Notes on a minibinder against a bacterial attachment protein, change by change

The starting design is an 88-residue minibinder, and the target is the bacterial "Protein required for attachment to host cells" (the chain shown may be one domain of it). The binder lies along one edge of the target. Its second strand pairs with a target strand, its second helix lies beside that strand, and a loop reaches a nearby target helix. Everything here is computed, not measured: a structure prediction model supplies both the poses and the verdicts, and no assay has tested them.

Target sequence: MTAWVLVADASRARIFSADKSFSELQELQDFAHPESRLHEQSMQSDRPGRVFDSAGDGRHAMGKENPPKKHEATRFAKTLCEHINMGRARGDFEKLYIIAAPAFLGELRQGMNPTTQKAVVEEVSKNLATQSVEEIRAQLPQFL
Starting binder sequence: HSESLPVDEEARELLDEIRDSLPGGYDEEAVLALIRELVERAAAEGTSVVDVEVYVDPDLEYPLYLIIRFAPTRDRHRARARRRAAAQ

Predicted complex (target, then binder):
């Protein structure tokens, strides 16, 4: 039976398939946000990734006048769930494994319909969205 | 051997296919950089990008997502044909 593996955080997601219990993962889809990716590269450069609530309100914000991450995370989760729900309805998979950053996992649960929720075999509360296929596979049961 | 496209050329072709779906004035260099990265990763894993779809939610500060679909390189032509048939 076909399994899908969703690996996600608030700004990116990857969907893999496996045709048999112990098959290698085959990447099917990548959901990517170009502007969020560039922003994350700046944060890796360690500039204002943990910028405090700086003054500047009322003039112009220092890139912080609108903290859109929570609202955008909710909308992104809904988009992902629409795709997952559609795949389940089409019979593209029977089993679903979810690996997601802890806060985002809750958003995903809210967006999945009952049929999709019944297909969920396991949830892993880790952010592995940028990890190799091998690292992702290691987080899953030996038999999928 | 020269039957495979260079990463830059493949990424630009994919960008060309979706350019009309991008909001006016959108940073095409950011889109190209992302597509190039995913083309490189796919090639390293023996896969090919077979579709790029633009999804826009104008109610968000960061309104644009790309949905990139992959298939094994040996199946890429069949996968592209199947994707186009499904898109009508």
């Amino acid at each position: 039976m076909t399994a899908w593996v969703l690996v996600a955080d608030a700004s990116r997601a990857r969907i893999f398939s496996a045709d048999k219990s112990f098959s290698e993962l085959q990447e099917l889809q990548d959901f990517a946000h170009p502007e969020s990716r560039l922003h994350e590269q700046s944060m890796q450069s360690d500039r204002p990734g943990r910028v405090f609530d700086s003054a500047g309100d009322g003039r112009h914000a220092m890139g912080k006048e609108n903290p859109p991450k929570k609202h955008e995370a909710t909308r992104f989760a809904k988009t992902l769930c629409e795709h997952i729900n559609m795949g389940r309805a089409r019979g593209d998979f029977e089993k679903l494994y979810i690996i997601a950053a802890p806060a985002f996992l809750g958003e995903l649960r809210q967006g999945m319909n009952p049929t999709t929720q019944k297909a969920v075999v396991e949830e892993v509360s880790k952010n592995l969205a940028t990890q190799s296929v091998e690292e992702i596979r290691a987080q899953l049961p030996q038999f999928l | 051997h020269s039957e495979s496209l260079p990463v830059d050329e493949e990424a630009r072709e994919l960008l060309d296919e979706i350019r009309d779906s991008l909001p006016g004035g959108y940073d095409e260099e950011a889109v190209l950089a992302l597509i190039r990265e995913l083309v490189e990763r796919a090639a390293a894993e023996g896969t090919s990008v077979v579709d790029v779809e633009v999804y826009v939610d104008p109610d968000l500060e960061y309104p644009l997502y790309l949905i990139i679909r992959f298939a094994p390189t040996r199946d890429r032509h069949r996968a592209r044909a199947r994707r186009r048939a499904a898109a009508q």

In the starting model, the binder's L66, I68 and F70 (strand 2) pair backbone to backbone with the target's A32, D30 and L28. The binder's L34 and L38 (helix 2) rest on the target's A32, P34, R37 and D30. From the loop, the binder's D57 forms a salt bridge with the target's R75, and L60 touches the target's E72 and R75. This is the first incumbent. Each design below changes the incumbent of the moment, and a change is carried forward only if the design is predicted to be better.

1. Variant E61H + L66F behaves as a badly compromised binder in the model, so the incumbent stays. E61 is in the loop, where its backbone hydrogen-bonds to the target's E72 although the two acids repel. H61 still touches E72 but loses that bond. F66, in strand 2, keeps its pairing with the target's A32 and its contact with P34. Contacts from helix 2 to A32, E27 and D30 drop out, perhaps because the bulkier ring fits less well, but the two changes can't be separated.

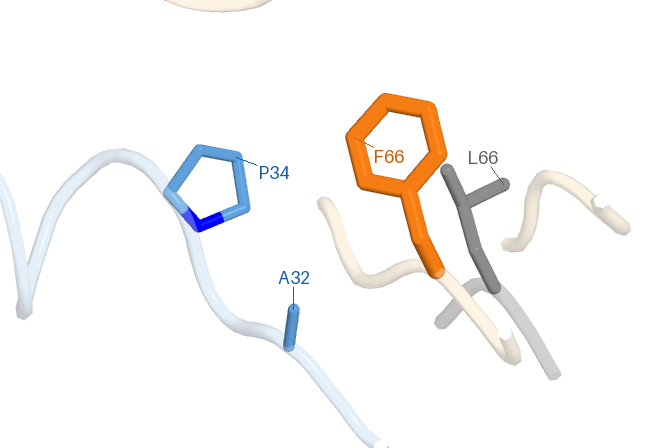
Close-up of L66F, with the old side chain in gray, the new one in orange and the target's A32 and P34 in blue. Dashes in these pictures mark polar contacts in a single prediction; the text follows the consensus of the predictions, so the two can differ.

2. Our model estimates that Y62Q + F70W strongly diminishes binding, and the incumbent stays. Y62 (loop) makes backbone hydrogen bonds to the target's H33 and E72 and touches E35; Q62 only touches H33. F70 (strand 2) lies across the target's E27, L28, Q29 and D30. W70 keeps the backbone pairing with L28 but loses D30, possibly because the larger ring is a poorer fit. Either change could be responsible.

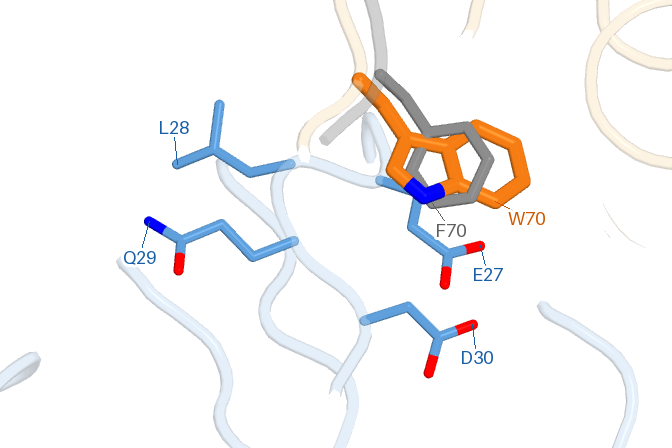
Close-up of F70W beside the target's E27, L28, Q29 and D30.

3. In the modelled complex, L60D + I68R renders the binder far less sticky toward the target, so the incumbent stays. L60 (loop) had touched the target's E72 and R75, and I68 (strand 2) had paired with D30 through its backbone. With the changes, the model can't place either residue reliably. D60 puts a negative charge near the acidic E72, and R68 puts a charge where a greasy side chain was, so both are plausible culprits.

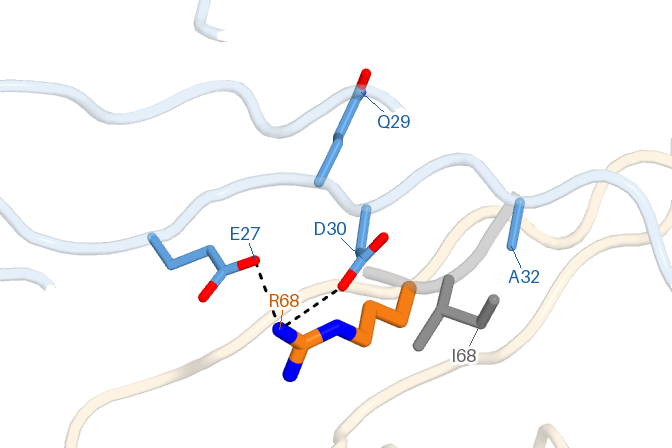
Close-up of I68R, with the target's E27, Q29, D30 and A32 drawn.

4. L34V + L66A + I68K and its predicted consequence for complex formation with the target: a large loss. The incumbent stays. L34 (helix 2) had touched the target's A32, P34 and R37; L66 had paired with A32 and covered P34; I68 had paired with D30. None of the three now has a dependable position. Shrinking L66 and charging position 68 both remove greasy surface from strand 2, which may be what unsettles it, though the design doesn't say which change matters.

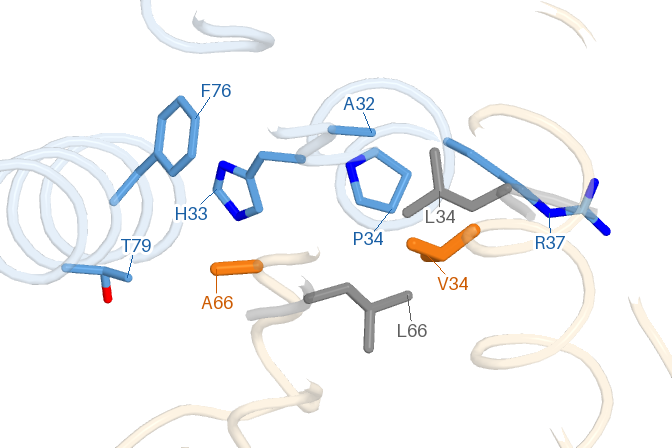
Close-up of L34V and L66A, with the target's A32, H33, P34, R37, F76 and T79 drawn.

5. Carrying L38R + L64V, the binder is predicted to attach to the target more firmly, and it becomes the incumbent. L38 (helix 2) only rested on the target's D30, whereas R38 also forms a salt bridge with it. V64 (strand 2) keeps what L64 had: a backbone hydrogen bond to H33 and contact with P34. The new pairing of opposite charges is the likelier source of the gain, but the changes came together.

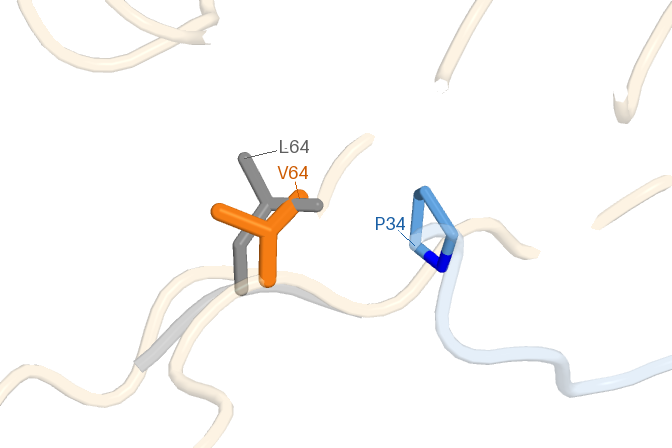
Close-up of L64V against the target's P34.

6. Variant A33G + I68Q + P72Q behaves as a badly compromised binder in the model, so the incumbent stays. A33 (helix 2) was only marginally near the target's R37, I68 paired with D30, and P72 (end of strand 2) touched Q26. The model no longer places any of them with confidence. Glycine loosens helices and glutamine is polar where isoleucine was greasy; either could contribute.

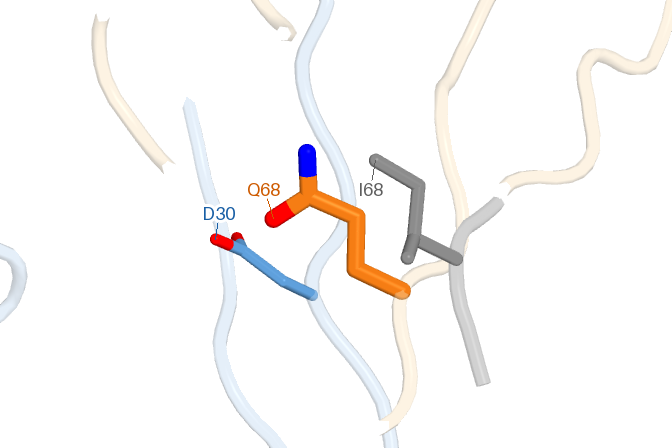
Close-up of I68Q near the target's D30.

7. Our model estimates that D57N + Y65S strongly diminishes binding, and the incumbent stays. D57 (loop) held the target's R75 in a salt bridge; the uncharged N57 is only just within reach of it. Y65 (strand 2) covered the target's H33 and F76; S65 keeps a hydrogen bond to H33 but loses F76. The design gives up both a charge pair and an aromatic contact, which plausibly explains the drop, though not how the blame divides.

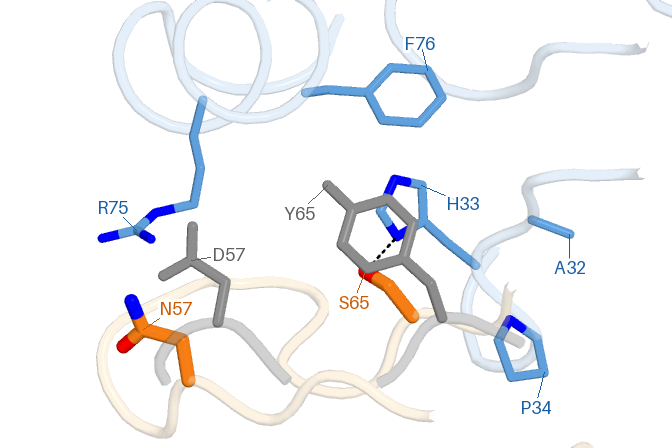
Close-up of D57N and Y65S, with the target's A32, H33, P34, R75 and F76 drawn.

8. In the modelled complex, Y55E + Y65L renders the binder stickier toward the target, and it becomes the incumbent. Y55 (strand 1) touched and hydrogen-bonded the target's T79. E55 keeps the hydrogen bond and adds a salt bridge with R75, at the cost of sitting near the acidic E82. L65 still covers H33 and F76 and now reaches F31 and A32 too. Extra greasy contact and a new charge pair both fit the gain, and neither is isolated.

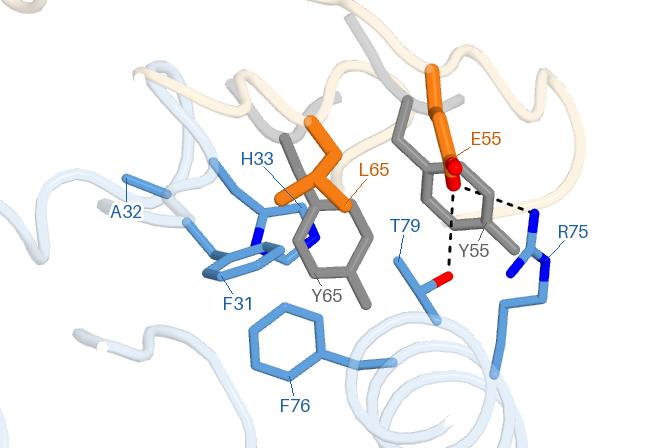
Close-up of Y55E and Y65L, with the target's F31, A32, H33, R75, F76 and T79 drawn.

9. E9R + H77P and its predicted consequence for complex formation with the target: no real difference. The incumbent stays. Position 9 is in helix 1 and position 77 in helix 3, and neither has a lasting contact with the target before or after. Even a full charge reversal at position 9 probably matters little when nothing on the target is near enough to feel it.

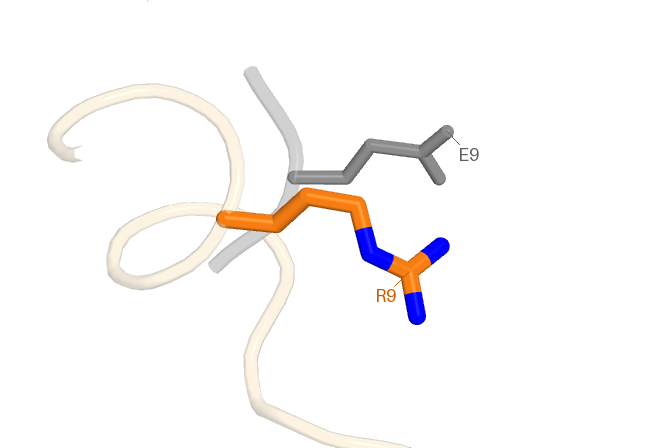
Close-up of E9R, where no target residue is close enough to be drawn.

10. Carrying L34V + T47Q + L60A, the binder is predicted to attach to the target with about equal firmness, so the incumbent stays. V34 keeps the target's P34 but lets go of A32. Q47 (strand 1), where threonine had no steady contact, hydrogen-bonds to the backbone of the target's E27. A60 still touches E72. A small loss and a small gain may be cancelling out.

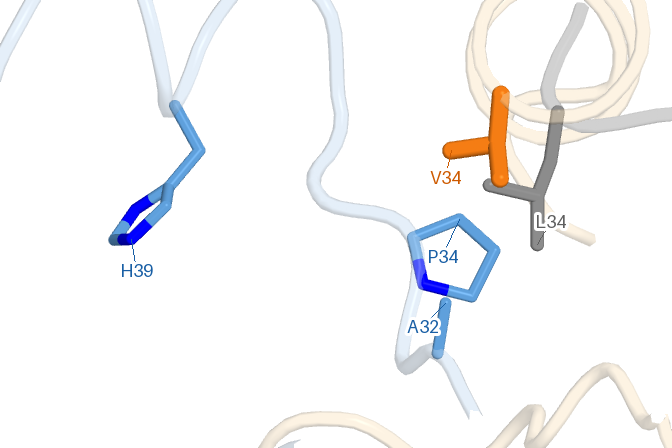
Close-up of L34V, with the target's A32, P34 and H39 drawn.

11. Variant S4E + S21R + L34V behaves as a binder roughly equivalent to the incumbent in the model, and the incumbent stays. Positions 4 (loop) and 21 (helix 1) have no steady target contact before or after. V34 again holds the target's P34 without A32. The binder's D27 also loses its contacts with the target's E35. The smaller valine apparently still covers enough of P34 to serve.

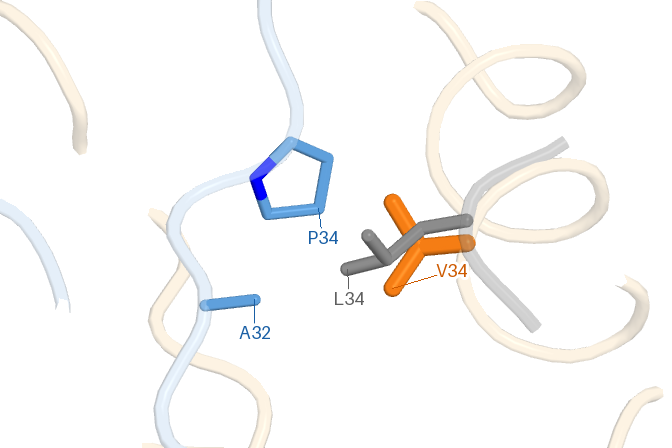
Close-up of L34V, the old binder laid onto the new pose, with the target's A32 and P34 drawn.

12. Our model estimates that R38A + L65F + F70N diminishes binding, and the incumbent stays. The whole binder settles in a shifted position. R38 had salt bridges with the target's D30 and E40; A38 has no charge to offer and barely reaches D30. F65 loses the target's F31 and A32 while gaining R75. N70 keeps its backbone pairing with L28 but loses E27, Q29 and D30. All three swaps give up contacts, so the loss can't be pinned on one.

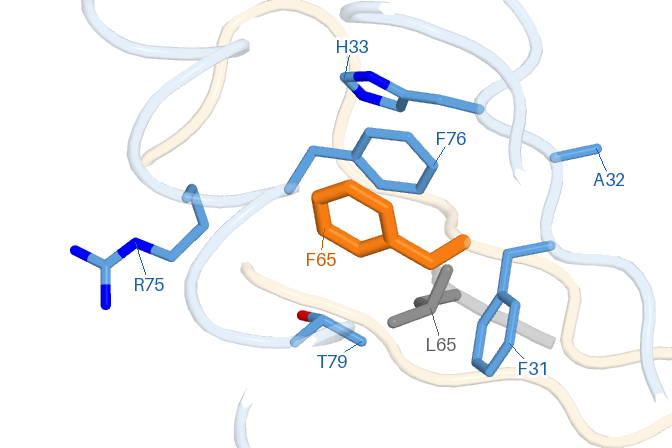
Close-up of L65F, with the target's F31, A32, H33, R75, F76 and T79 drawn.

13. In the modelled complex, E61D + V64I renders the binder neither noticeably more nor less sticky toward the target, so the incumbent stays. D61 keeps the backbone hydrogen bond to the target's E72, along with the awkward closeness of two acids. I64 covers P34 just as V64 did. Both changes are conservative in charge and polarity, which probably explains the flat result.

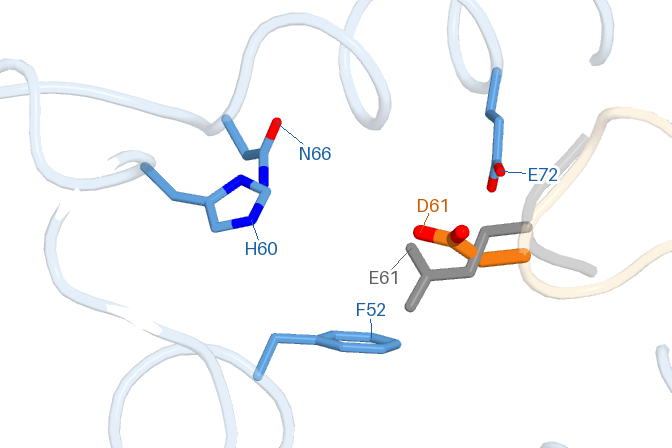
Close-up of E61D, with the target's F52, H60, N66 and E72 drawn.

14. Y26E + E55H + Y62Q and its predicted consequence for complex formation with the target: no real difference. The incumbent stays. Y26 (loop) was only grazing the target's E35, and E26 has no steady contact. H55 gives up the salt bridge with R75. Q62 keeps H33, loses E35 and S36, and gains a backbone hydrogen bond to E72. These positions look forgiving, although a gain at one could hide a cost at another.

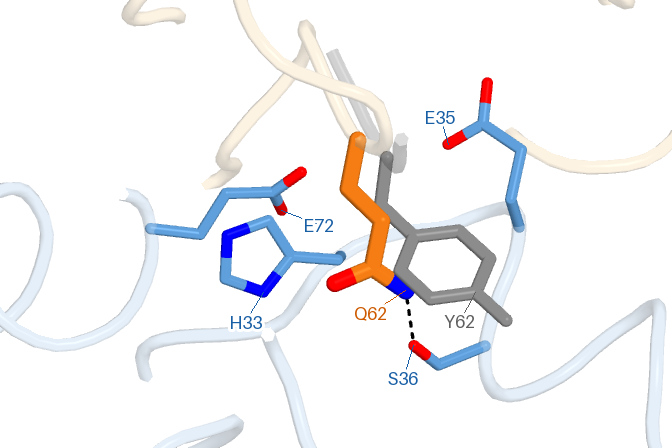
Close-up of Y62Q, with the target's H33, E35, S36 and E72 drawn.

15. Carrying R38H + I68V, the binder is predicted to attach to the target with about equal firmness, so the incumbent stays. H38 swaps the salt bridge with the target's D30 for a hydrogen bond and loses E40. V68 keeps the backbone pairing with D30. Valine is greasy like isoleucine, which may be why strand 2 tolerates it.

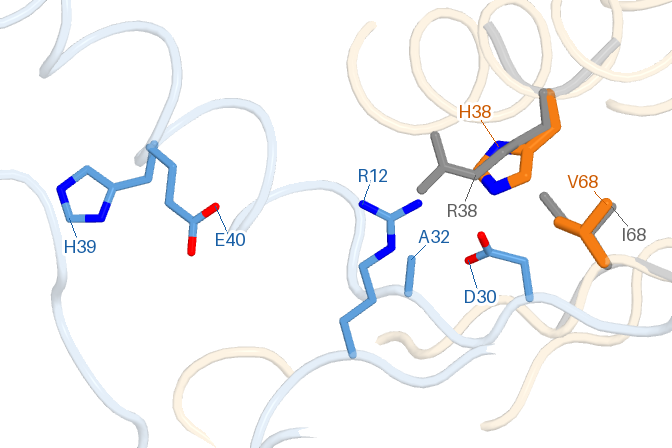
Close-up of R38H and I68V, with the target's R12, D30, A32, H39 and E40 drawn.

16. Variant L60G + L66R behaves as a badly compromised binder in the model, and the incumbent stays. G60 has no side chain left to touch the target's E72. R66 loses both the backbone pairing with A32 and the contact with P34, turning instead to Q29, F31 and H83, and the binder shifts. A long charged side chain probably can't replace leucine against proline, though L60G may add to the damage.

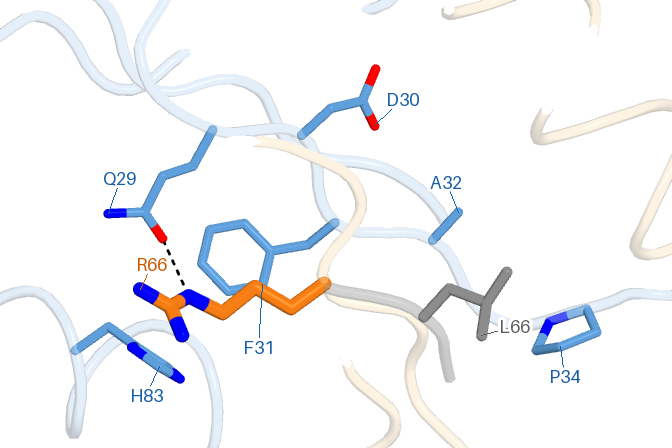
Close-up of L66R, with the target's Q29, D30, F31, A32, P34 and H83 drawn.

17. Our model estimates that R41A + L66K + A71K strongly diminishes binding, and the incumbent stays. R41 (helix 2) sat near the target's R14, so A41 actually removes a repulsion. Position 71 (strand 2) has no steady contact either way. K66 loses A32 and P34, bonds to H33 through its backbone and touches T79, and the binder shifts again. Charge in place of greasy leucine is the likeliest trouble, though it isn't tested alone.

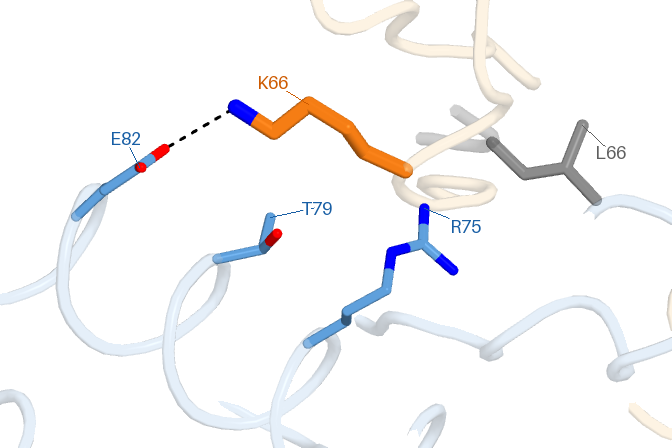
Close-up of L66K, the old binder laid onto the new pose, with the target's R75, T79 and E82 drawn.

18. In the modelled complex, G24P + L34V + T47Q renders the binder stickier toward the target, and it becomes the incumbent. V34 touches the target's P34 and R37, and Q47 again hydrogen-bonds to the backbone of E27. P24 (loop) touches nothing, but the nearby Y26 now reaches P34. Design 10 had the same L34V and T47Q with L60A and came out level, so either G24P helps, perhaps by stiffening the loop, or L60A had been hiding a gain.

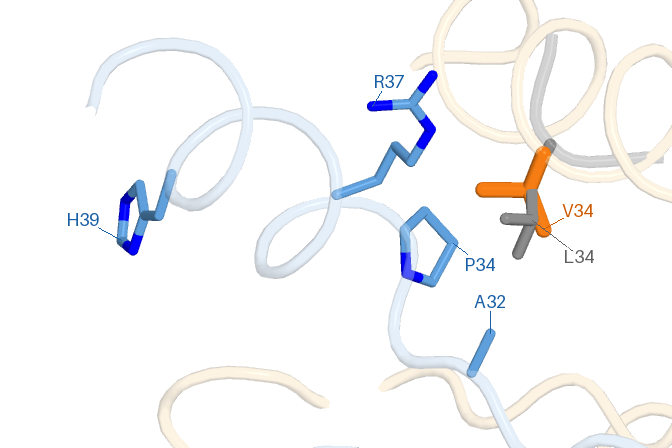
Close-up of L34V, with the target's A32, P34, R37 and H39 drawn.

That last incumbent is the overall best. It carries G24P, L34V, L38R, T47Q, Y55E, L64V and Y65L, and it is predicted to be far better than the starting design, with a confidently modelled interface.

Final binder sequence: HSESLPVDEEARELLDEIRDSLPPGYDEEAVLAVIRERVERAAAEGQSVVDVEVEVDPDLEYPVLLIIRFAPTRDRHRARARRRAAAQ

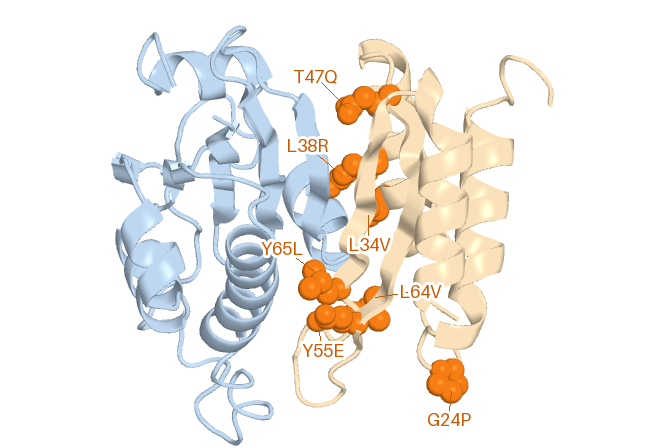
The whole final complex, target in pale blue and binder in pale orange, with the side chains that differ from the start shown as orange spheres.

So what does this target want from a binder? The predictions favor a greasy strand 2 paired with the target's strand from L28 to A32. Keep leucine at 66, over the target's P34: phenylalanine, alanine, arginine and lysine all appear in designs that fall far behind, though never alone. Keep isoleucine or valine at 68, since arginine, lysine and glutamine each come with a large loss. Phenylalanine at 70 is the safe choice, as tryptophan and asparagine occur only in losing designs. Position 65 favors leucine, facing F31, A32, H33 and F76, while 64 takes valine or isoleucine.

On helix 2, position 38 suits a side chain that can engage the acidic D30: arginine, or histidine at no clear cost. Valine serves at 34. In strand 1, glutamine at 47 can reach the backbone of E27. In the loop, an acid at 57 suits R75, and glutamate or aspartate at 61 preserves the backbone bond to E72. Position 60 accepts leucine or alanine, but aspartate and glycine appear only in losing designs. Positions 26, 55 and 62 look more forgiving.

What to avoid, above all, is charge or polarity at 66 and 68. Most of these changes were tested in company, so treat each position's lesson as a strong hint, not a proof.